Minibinder substitutions against a bacterial DUF4160 domain-containing protein

The surface covered by this 93-residue minibinder was an exposed loop and the helices near it on a bacterial DUF4160 domain-containing protein. All structures and binding effects described here were predicted by computation, not measured in a laboratory.

Target sequence: MKEWKIELPLELSKELEECCEMGPIIDDNELRFLTEEVVDRIKGLKIEIFSNEHPPPHFRVCYSGECNNFTIKDCEALNGNALSSYFRNIKKWHKKNKDLLISFWNKKRPEDCVVGEYRE

Starting binder: SEKEREILRELAKRNMREYEKKTGKKLDSKKILGEALFINRYVLKAIRQGITDPKKLEKEILDYFKKNNVLKQEGIKEIMPDLIDDIIEYAKQ

In silico complex, binder last:
């Protein structure tokens, strides 16, 4: 199935990377658990917005070789438990940045993409 | 480097074992080692940038953990002064 995608600018993905570098959020009080794995984790977090031929578009987070896709509407994971330690971090970032994701897709979606603007 | 990381990791483990011996308490190394390794990296970087006051480094690290809502593991505050001193000695080599 054909995929159209755009990558978010690094300054925007850096915000989520910095959130993740302080460790997974482990409870509703946003406590962080700074594990050995977190301290040793290779940097480099990327966020993409993508769609196949069937709306809506989704966003993808890749971090240290692990990737998952998430709905733009409510940040639900679509590819199982990849990055599950960071689901709360990603949800926190998404809550702050959801409108930015929508605006960026609507402005920058590839010219040949058959999927239009994201509307809720 | 890898060799440096292993040396600093061993300093952290040594200080954890000294705490256990001194207090009779058992530390969960999986929970505390991440915070100890963070201290290693923070202190080594700070020393190489010219900051060598152990009490200042301790305060900065504790403030950083508090500001970022990091779950502080039992024993880390007690280990930190000796661990900082050990890292300072290592960096003098």
């Amino acid at each position: 199935m054909k995929e159209w995608k755009i990558e978010l600018p690094l300054e925007l993905s850096k915000e989520l990377e910095e959130c993740c570098e302080m460790g997974p959020i482990i409870d509703d009080n946003e406590l962080r658990f700074l594990t050995e794995e977190v301290v040793d984790r290779i940097k480099g977090l990327k966020i993409e917005i993508f769609s196949n031929e069937h709306p809506p578009p989704h966003f993808r987070v890749c971090y240290s070789g692990e990737c998952n896709n998430f709905t733009i509407k409510d940040c639900e994971a679509l590819n199982g438990n990849a990055l599950s330690s960071y689901f709360r971090n990603i949800k926190k970032w998404h809550k702050k940045n959801k409108d930015l994701l929508i605006s960026f897709w609507n402005k920058k979606r590839p010219e040949d993409c058959v999927v239009g603007e994201y509307r809720e | 480097s890898e060799k440096e990381r292993e040396i600093l990791r061993e300093l952290a483990k040594r200080n954890m074992r000294e705490y256990e011996k001194k207090t009779g308490k058992k530390l969960d190394s999986k929970k505390i080692l991440g915070e100890a390794l963070f201290i290693n990296r923070y202190v080594l970087k700070a020393i190489r940038q010219g900051i060598t006051d152990p009490k200042k480094l301790e305060k900065e690290i504790l403030d950083y953990f508090k500001k970022n809502n990091v779950l502080k593991q039992e024993g880390i505050k007690e280990i930190m002064p000796d661990l900082i001193d050990d890292i300072i000695e290592y960096a003098k080599q």

The target loop ran from Asn29 to Thr35, offering backbone groups and the hydrophobic Leu31, Phe33 and Leu34. Binder residues 69 to 71 lay along it. The binder's second helix covered target Leu34, Glu36 and Val39, its third helix met target Met22, and Arg9 from its first helix formed a salt bridge with target Glu36. Every substitution below was made in the binder, on the best design up to that point, called the baseline.

Design 1. Asparagine in place of Arg9, isoleucine in place of Lys31 and phenylalanine in place of Tyr64 gave a design far inferior by the score. Arg9 had paired with target Glu36, Lys31 had grazed target Phe33, and Tyr64 had rested on target Met22. Neutral asparagine cannot form a salt bridge, but no reliable complex was predicted and the loss could not be assigned to one change.

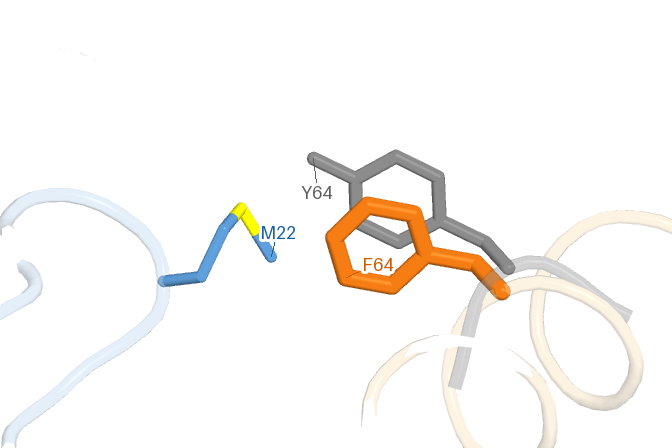
Phenylalanine in place of Tyr64 near target Met22, overlaid on the earlier pose, with the old side chain gray, the new one orange and target residues blue. Only one of the repeated predictions is pictured each time, with dashes for its possible hydrogen bonds; the text follows the consensus of the predictions, so the two can differ.

Design 2. With alanine in place of Leu37, arginine in place of Asn69 and phenylalanine in place of Leu71, predicted binding was about unchanged. Ala37 kept contact with target Val39 but not Glu36. Arg69 retained hydrogen bonds to the backbone of target Asn29 and Arg32, losing the one to Glu30. Phe71 reached target Phe33 as well as Leu31. Gains and losses may have cancelled, and the baseline stayed.

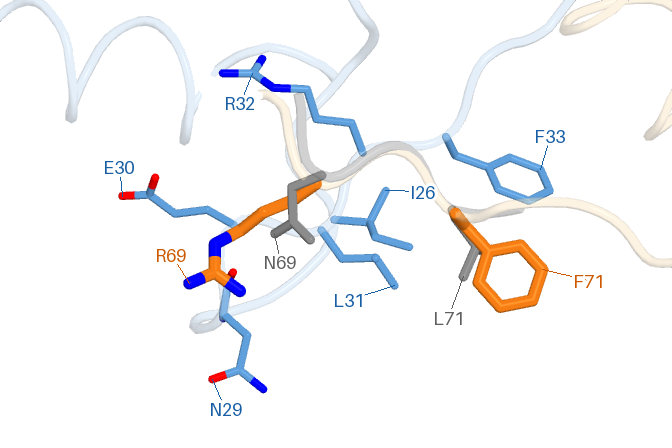
Arginine in place of Asn69 and phenylalanine in place of Leu71, beside target Asn29 to Phe33.

Design 3. Alanine in place of Leu33 left the score essentially level. Both side chains, on the second helix, packed against target Glu36, so leucine's bulk seemed unnecessary. Binder Arg5 and Arg41 gained salt bridges to target Glu36 and Asp40 respectively, while binder Tyr64 left target Met22. The substitution was not kept.

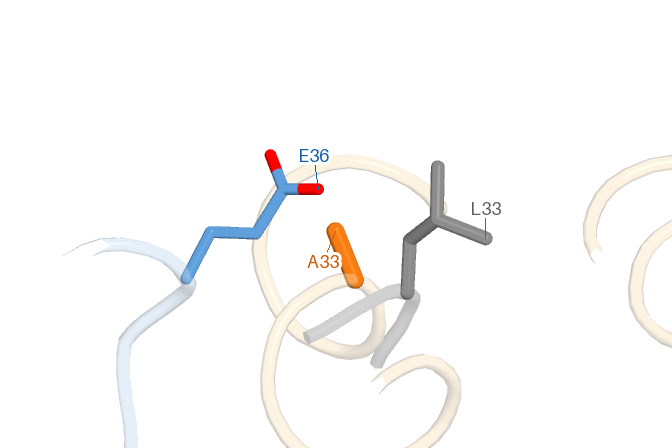
Alanine in place of Leu33 near target Glu36, with the old binder overlaid on the new pose.

Design 4. The design with leucine in place of Asn15, isoleucine in place of Leu62 and aspartate in place of Gln73 was expected to be a much weaker binder. The first two positions, in helices, had made no lasting target contact, and the loop residue Gln73 had only brushed target Phe33. The variant could not be placed with confidence, and the old contacts did not explain the drop.

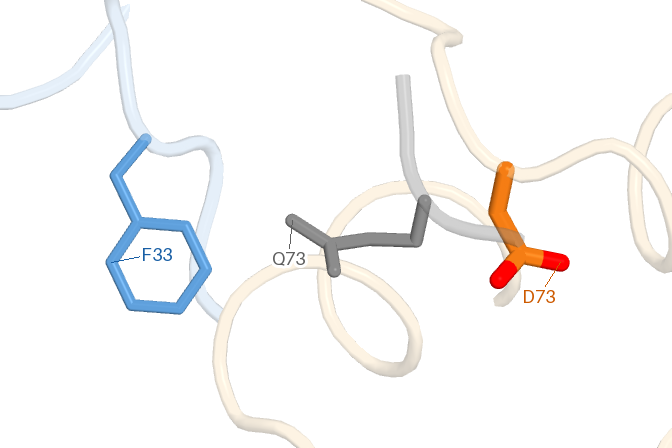
Aspartate in place of Gln73 near target Phe33, overlaid on the earlier pose.

Design 5. Phenylalanine in place of Glu35, histidine in place of Asn69 and proline in place of Leu71 were together inferior by the score. Glu35 had packed against target Leu34, and both loop residues had bonded backbone to backbone with target Arg32. Proline lacks an amide hydrogen and could have disrupted that pairing, though the predicted arrangement was too uncertain to tell.

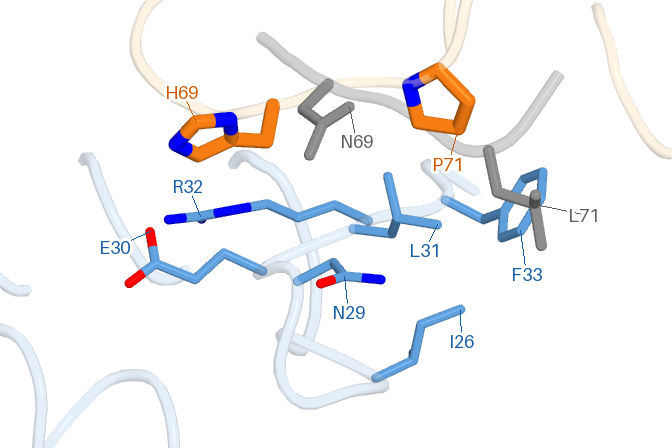
Histidine in place of Asn69 and proline in place of Leu71, beside target Asn29 to Phe33.

Design 6. Lysine in place of Leu37 was expected to make a stronger binder. Leucine had lain against target Glu36 and Val39. Lysine preserved that packing, extended it to target Asp40 and formed salt bridges with both acids. Its hydrocarbon stem and positive tip appeared to suit a valine flanked by negative charges. Binder Phe65 and Val70 also gained contact with target Met22. This became the baseline.

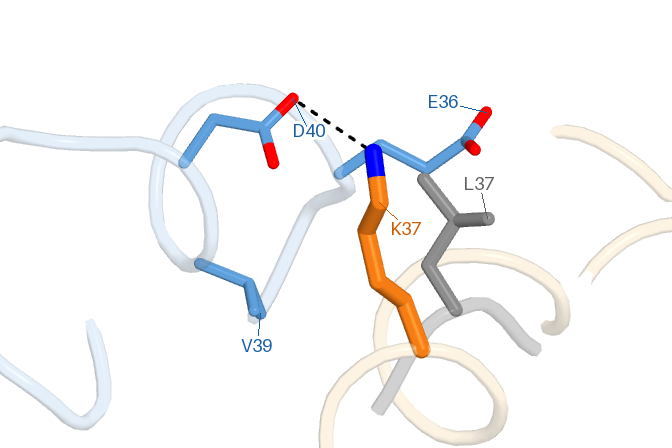
Lysine in place of Leu37, with target Glu36, Val39 and Asp40.

Design 7. Combining asparagine in place of Lys31, serine in place of Asn68 and methionine in place of Leu71 gave a far inferior score. In the baseline, Lys31 had packed on target Phe33, Asn68 on target Met22, and Leu71 had paired with the backbone of target Arg32. The two shorter side chains may have given up packing, but no dependable pose emerged to show it.

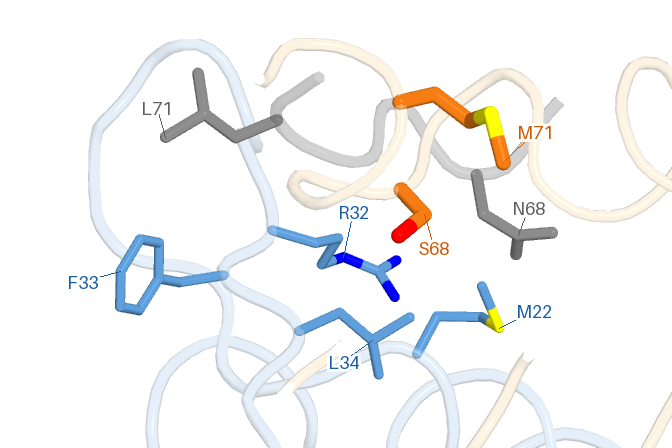
Serine in place of Asn68 and methionine in place of Leu71, overlaid on the earlier pose near target Met22, Arg32, Phe33 and Leu34.

Design 8. Aspartate in place of Lys30 made no appreciable difference to predicted binding. Neither side chain, early in the second helix, held a persistent target contact, which probably explained why reversing the charge mattered so little. Binder Val70 lost contact with target Met22, and the baseline was retained.

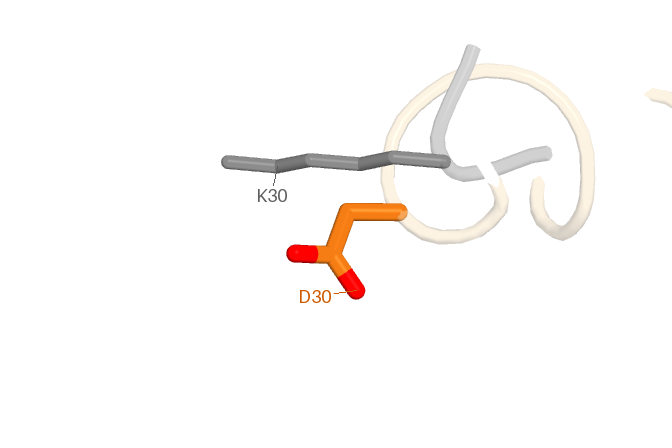
Aspartate in place of Lys30, with no target residue close enough to draw.

Design 9. A weaker binder was expected from alanine in place of Asn69. Alanine kept the packing on target Leu31 and the backbone pairing with target Arg32, but lost the hydrogen bonds to the backbone of target Asn29 and Glu30. This suggested that a polar side chain helped secure the loop. Binder Phe38, Phe65 and Val70 also came away from target Met22.

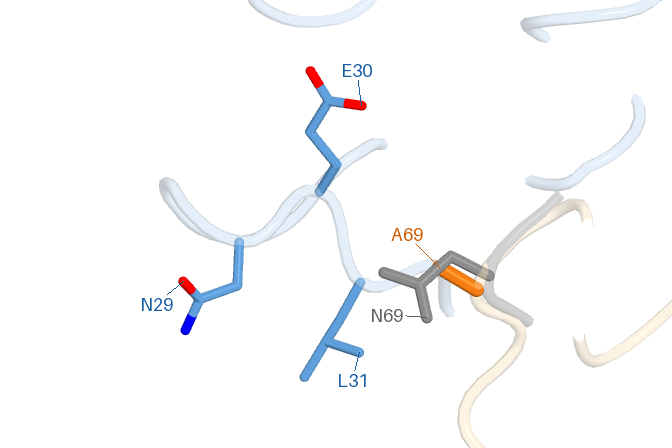
Alanine in place of Asn69, with target Asn29, Glu30 and Leu31.

Design 10. Phenylalanine in place of Tyr64, this time alone, was inferior by the score. Tyrosine had packed on target Met22, whereas phenylalanine made no consistent contact. Binder Phe38 and Phe65 lost Met22 too, and Phe65 lost target Leu34. Removing only a hydroxyl seemed to loosen the surrounding hydrophobic cluster, although the contacts did not show why.

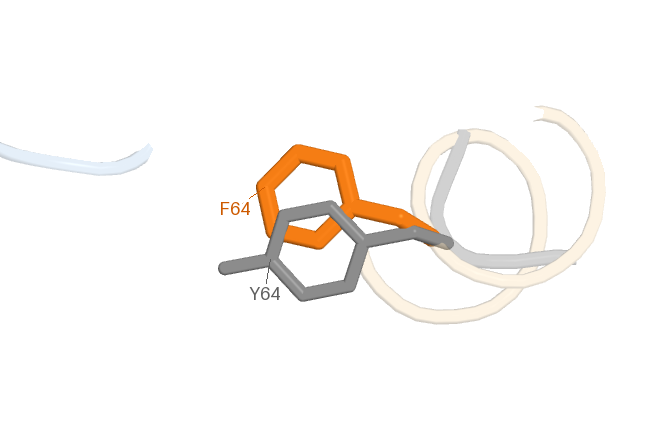
Phenylalanine in place of Tyr64, with the old binder overlaid on the new pose and no target residue close enough to draw.

Design 11. With phenylalanine in place of Lys37, the binder was expected to be weaker. The ring still covered target Glu36, Val39 and Asp40, but both salt bridges disappeared, as did the packing of binder Leu33 on Glu36. Covering this acidic patch was apparently less useful than also pairing with its charges.

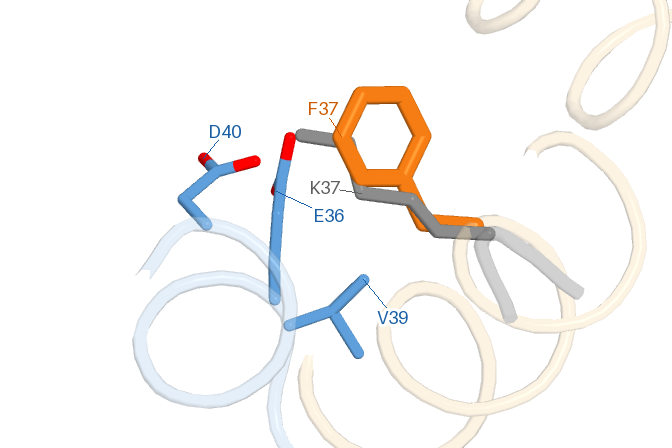
Phenylalanine in place of Lys37, with target Glu36, Val39 and Asp40.

Design 12. Glutamine in place of Arg9, histidine in place of Leu33 and arginine in place of Lys37 produced a far inferior design by the score. Gln9 and His33 only skimmed target Glu36. Arg37 packed on target Glu36 and Val39 but formed a salt bridge only with Asp40. Glu36 had thus lost both its charged partners, a plausible cause that no single substitution accounted for. Binder Tyr64 and Phe65 also lost target Met22 and Leu34 respectively.

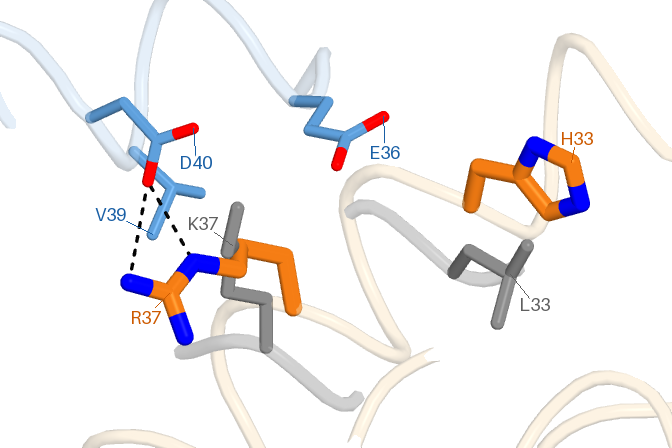
Arginine in place of Lys37 and histidine in place of Leu33, with target Glu36, Val39 and Asp40.

Design 13. Lysine in place of Arg9, serine in place of Gly34 and glutamate in place of Leu71 were expected to weaken binding greatly. No trustworthy complex was obtained. Lysine conserved the charge that had faced target Glu36. Gly34 had sat close to target Leu34 through Glu36 and Val39, perhaps leaving little room for a side chain, and Glu71 would have brought a charge near target Leu31 and Phe33. Any of the three could have contributed.

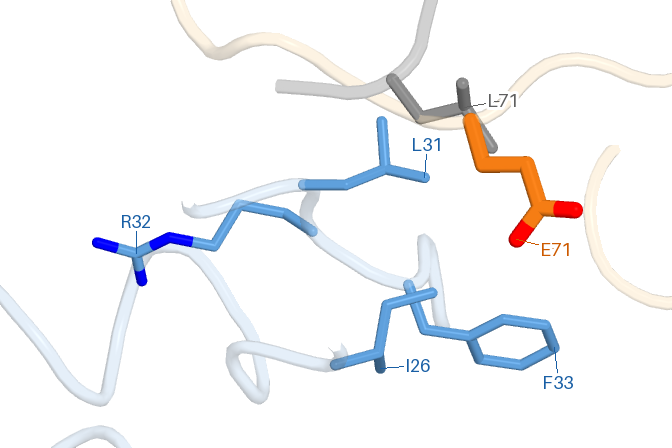
Glutamate in place of Leu71, with target Ile26, Leu31, Arg32 and Phe33.

Design 14. The design carrying tyrosine in place of Thr23, aspartate in place of Lys30 and tyrosine in place of Leu71 was superior by the score. Position 23, in the first helix, stayed clear of the target. Asp30 now packed on target Thr35, despite the like charge of target Glu36 nearby. Tyr71 kept the backbone bond to target Arg32 and added packing on Leu31 and Phe33. The ring was a plausible contributor, but it was not tested alone, and Phe71 had made similar contacts in design 2 without a net gain. All three substitutions entered the baseline.

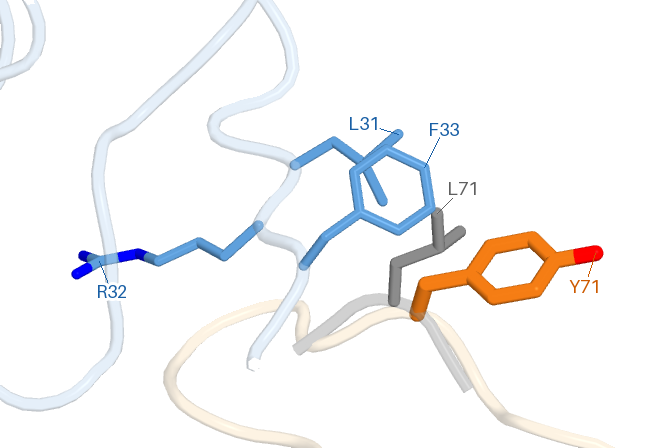
Tyrosine in place of Leu71, with target Leu31, Arg32 and Phe33.

Design 15. Tyrosine in place of Arg9, glutamine in place of Asn69 and glutamate in place of Val70 yielded what was expected to be a far weaker binder. The original residues had supplied a salt bridge to target Glu36, a hydrogen bond to the backbone of target Asn29 and packing on target Leu34, respectively. Losing the positive charge or placing an acid against leucine might have been costly, but the new contacts could not be resolved.

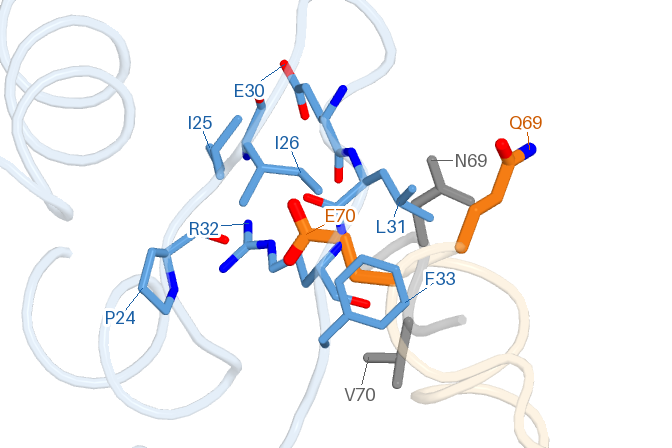
Glutamate in place of Val70 and glutamine in place of Asn69, overlaid on the earlier pose near target Pro24 to Ile26 and Glu30 to Phe33.

Design 16. With leucine in place of Tyr64, valine in place of Lys72 and methionine in place of Ile79, a stronger binder was expected. Leu64 touched target Met22 only lightly, and positions 72, in the loop, and 79, in the fourth helix, had no stable target contact before or after. Binder Asp30 gained a hydrogen bond to the backbone of target Glu36, while Tyr71 lost target Leu31. The substituted residues' own contacts did not explain the gain, which may have been indirect. All three were carried forward.

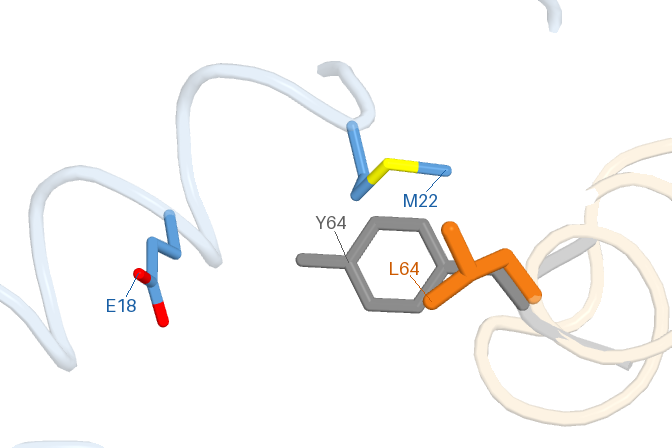
Leucine in place of Tyr64, with target Glu18 and Met22.

Design 17. Serine in place of Asp30, glutamate in place of Lys31 and valine in place of Tyr71 proved inferior by the score. Ser30 lost aspartate's packing on target Thr35 and its hydrogen bonds to the Glu36 backbone. Glu31 only grazed target Phe33, on which lysine had packed. Val71 preserved tyrosine's contacts with target Arg32 and Phe33. Binder Glu35 gained a backbone bond to target Leu34, but Asn69 lost its hold on target Asn29 and Glu30. The losses were spread too widely to blame one substitution.

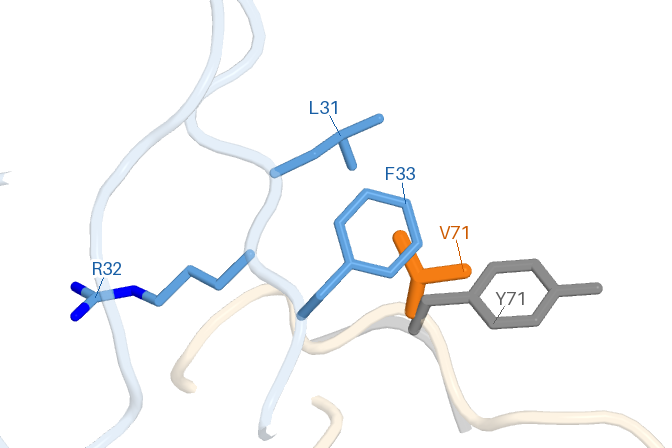
Valine in place of Tyr71, with target Leu31, Arg32 and Phe33.

Design 16 was the best overall, far superior to the start by the score and with a confidently predicted interface. It carried Tyr23, Asp30, Lys37, Leu64, Tyr71, Val72 and Met79.

Final binder: SEKEREILRELAKRNMREYEKKYGKKLDSDKILGEAKFINRYVLKAIRQGITDPKKLEKEILDLFKKNNVYVQEGIKEMMPDLIDDIIEYAKQ

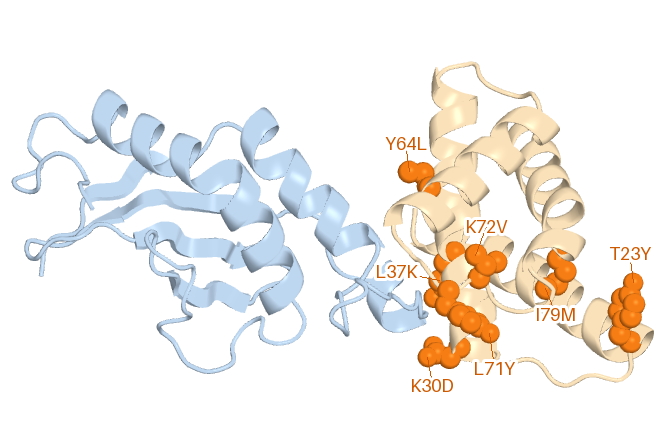
The whole final complex, with the target pale blue, the binder pale orange and side chains that differ from the start as orange spheres.

For this target, the predictions favored positive charge facing its Glu36 and Asp40. Lysine at binder position 37 was the best-supported choice, outperforming both leucine and phenylalanine in single substitutions. Binder Arg9 also paired with target Glu36, and every design replacing it fared far worse, though always alongside other changes.

Along the target loop, the predictions favored backbone pairing of binder positions 69 and 71 with target Arg32, a hydrogen-bonding side chain such as asparagine at 69, and a residue at 71 able to pack on target Phe33. In the final binder, Asp30 engaged the backbone of target Glu36, Lys31 packed on target Phe33, Phe38 and Phe65 covered target Met22 and Leu34, and Val70 added packing on Leu34. Tyrosine or leucine served at position 64. The predictions argued against alanine at 69 and phenylalanine at 37 or 64. Proline or glutamate at 71, glutamate at 70 and serine at 34 were also suspect, but only on the evidence of combined substitutions.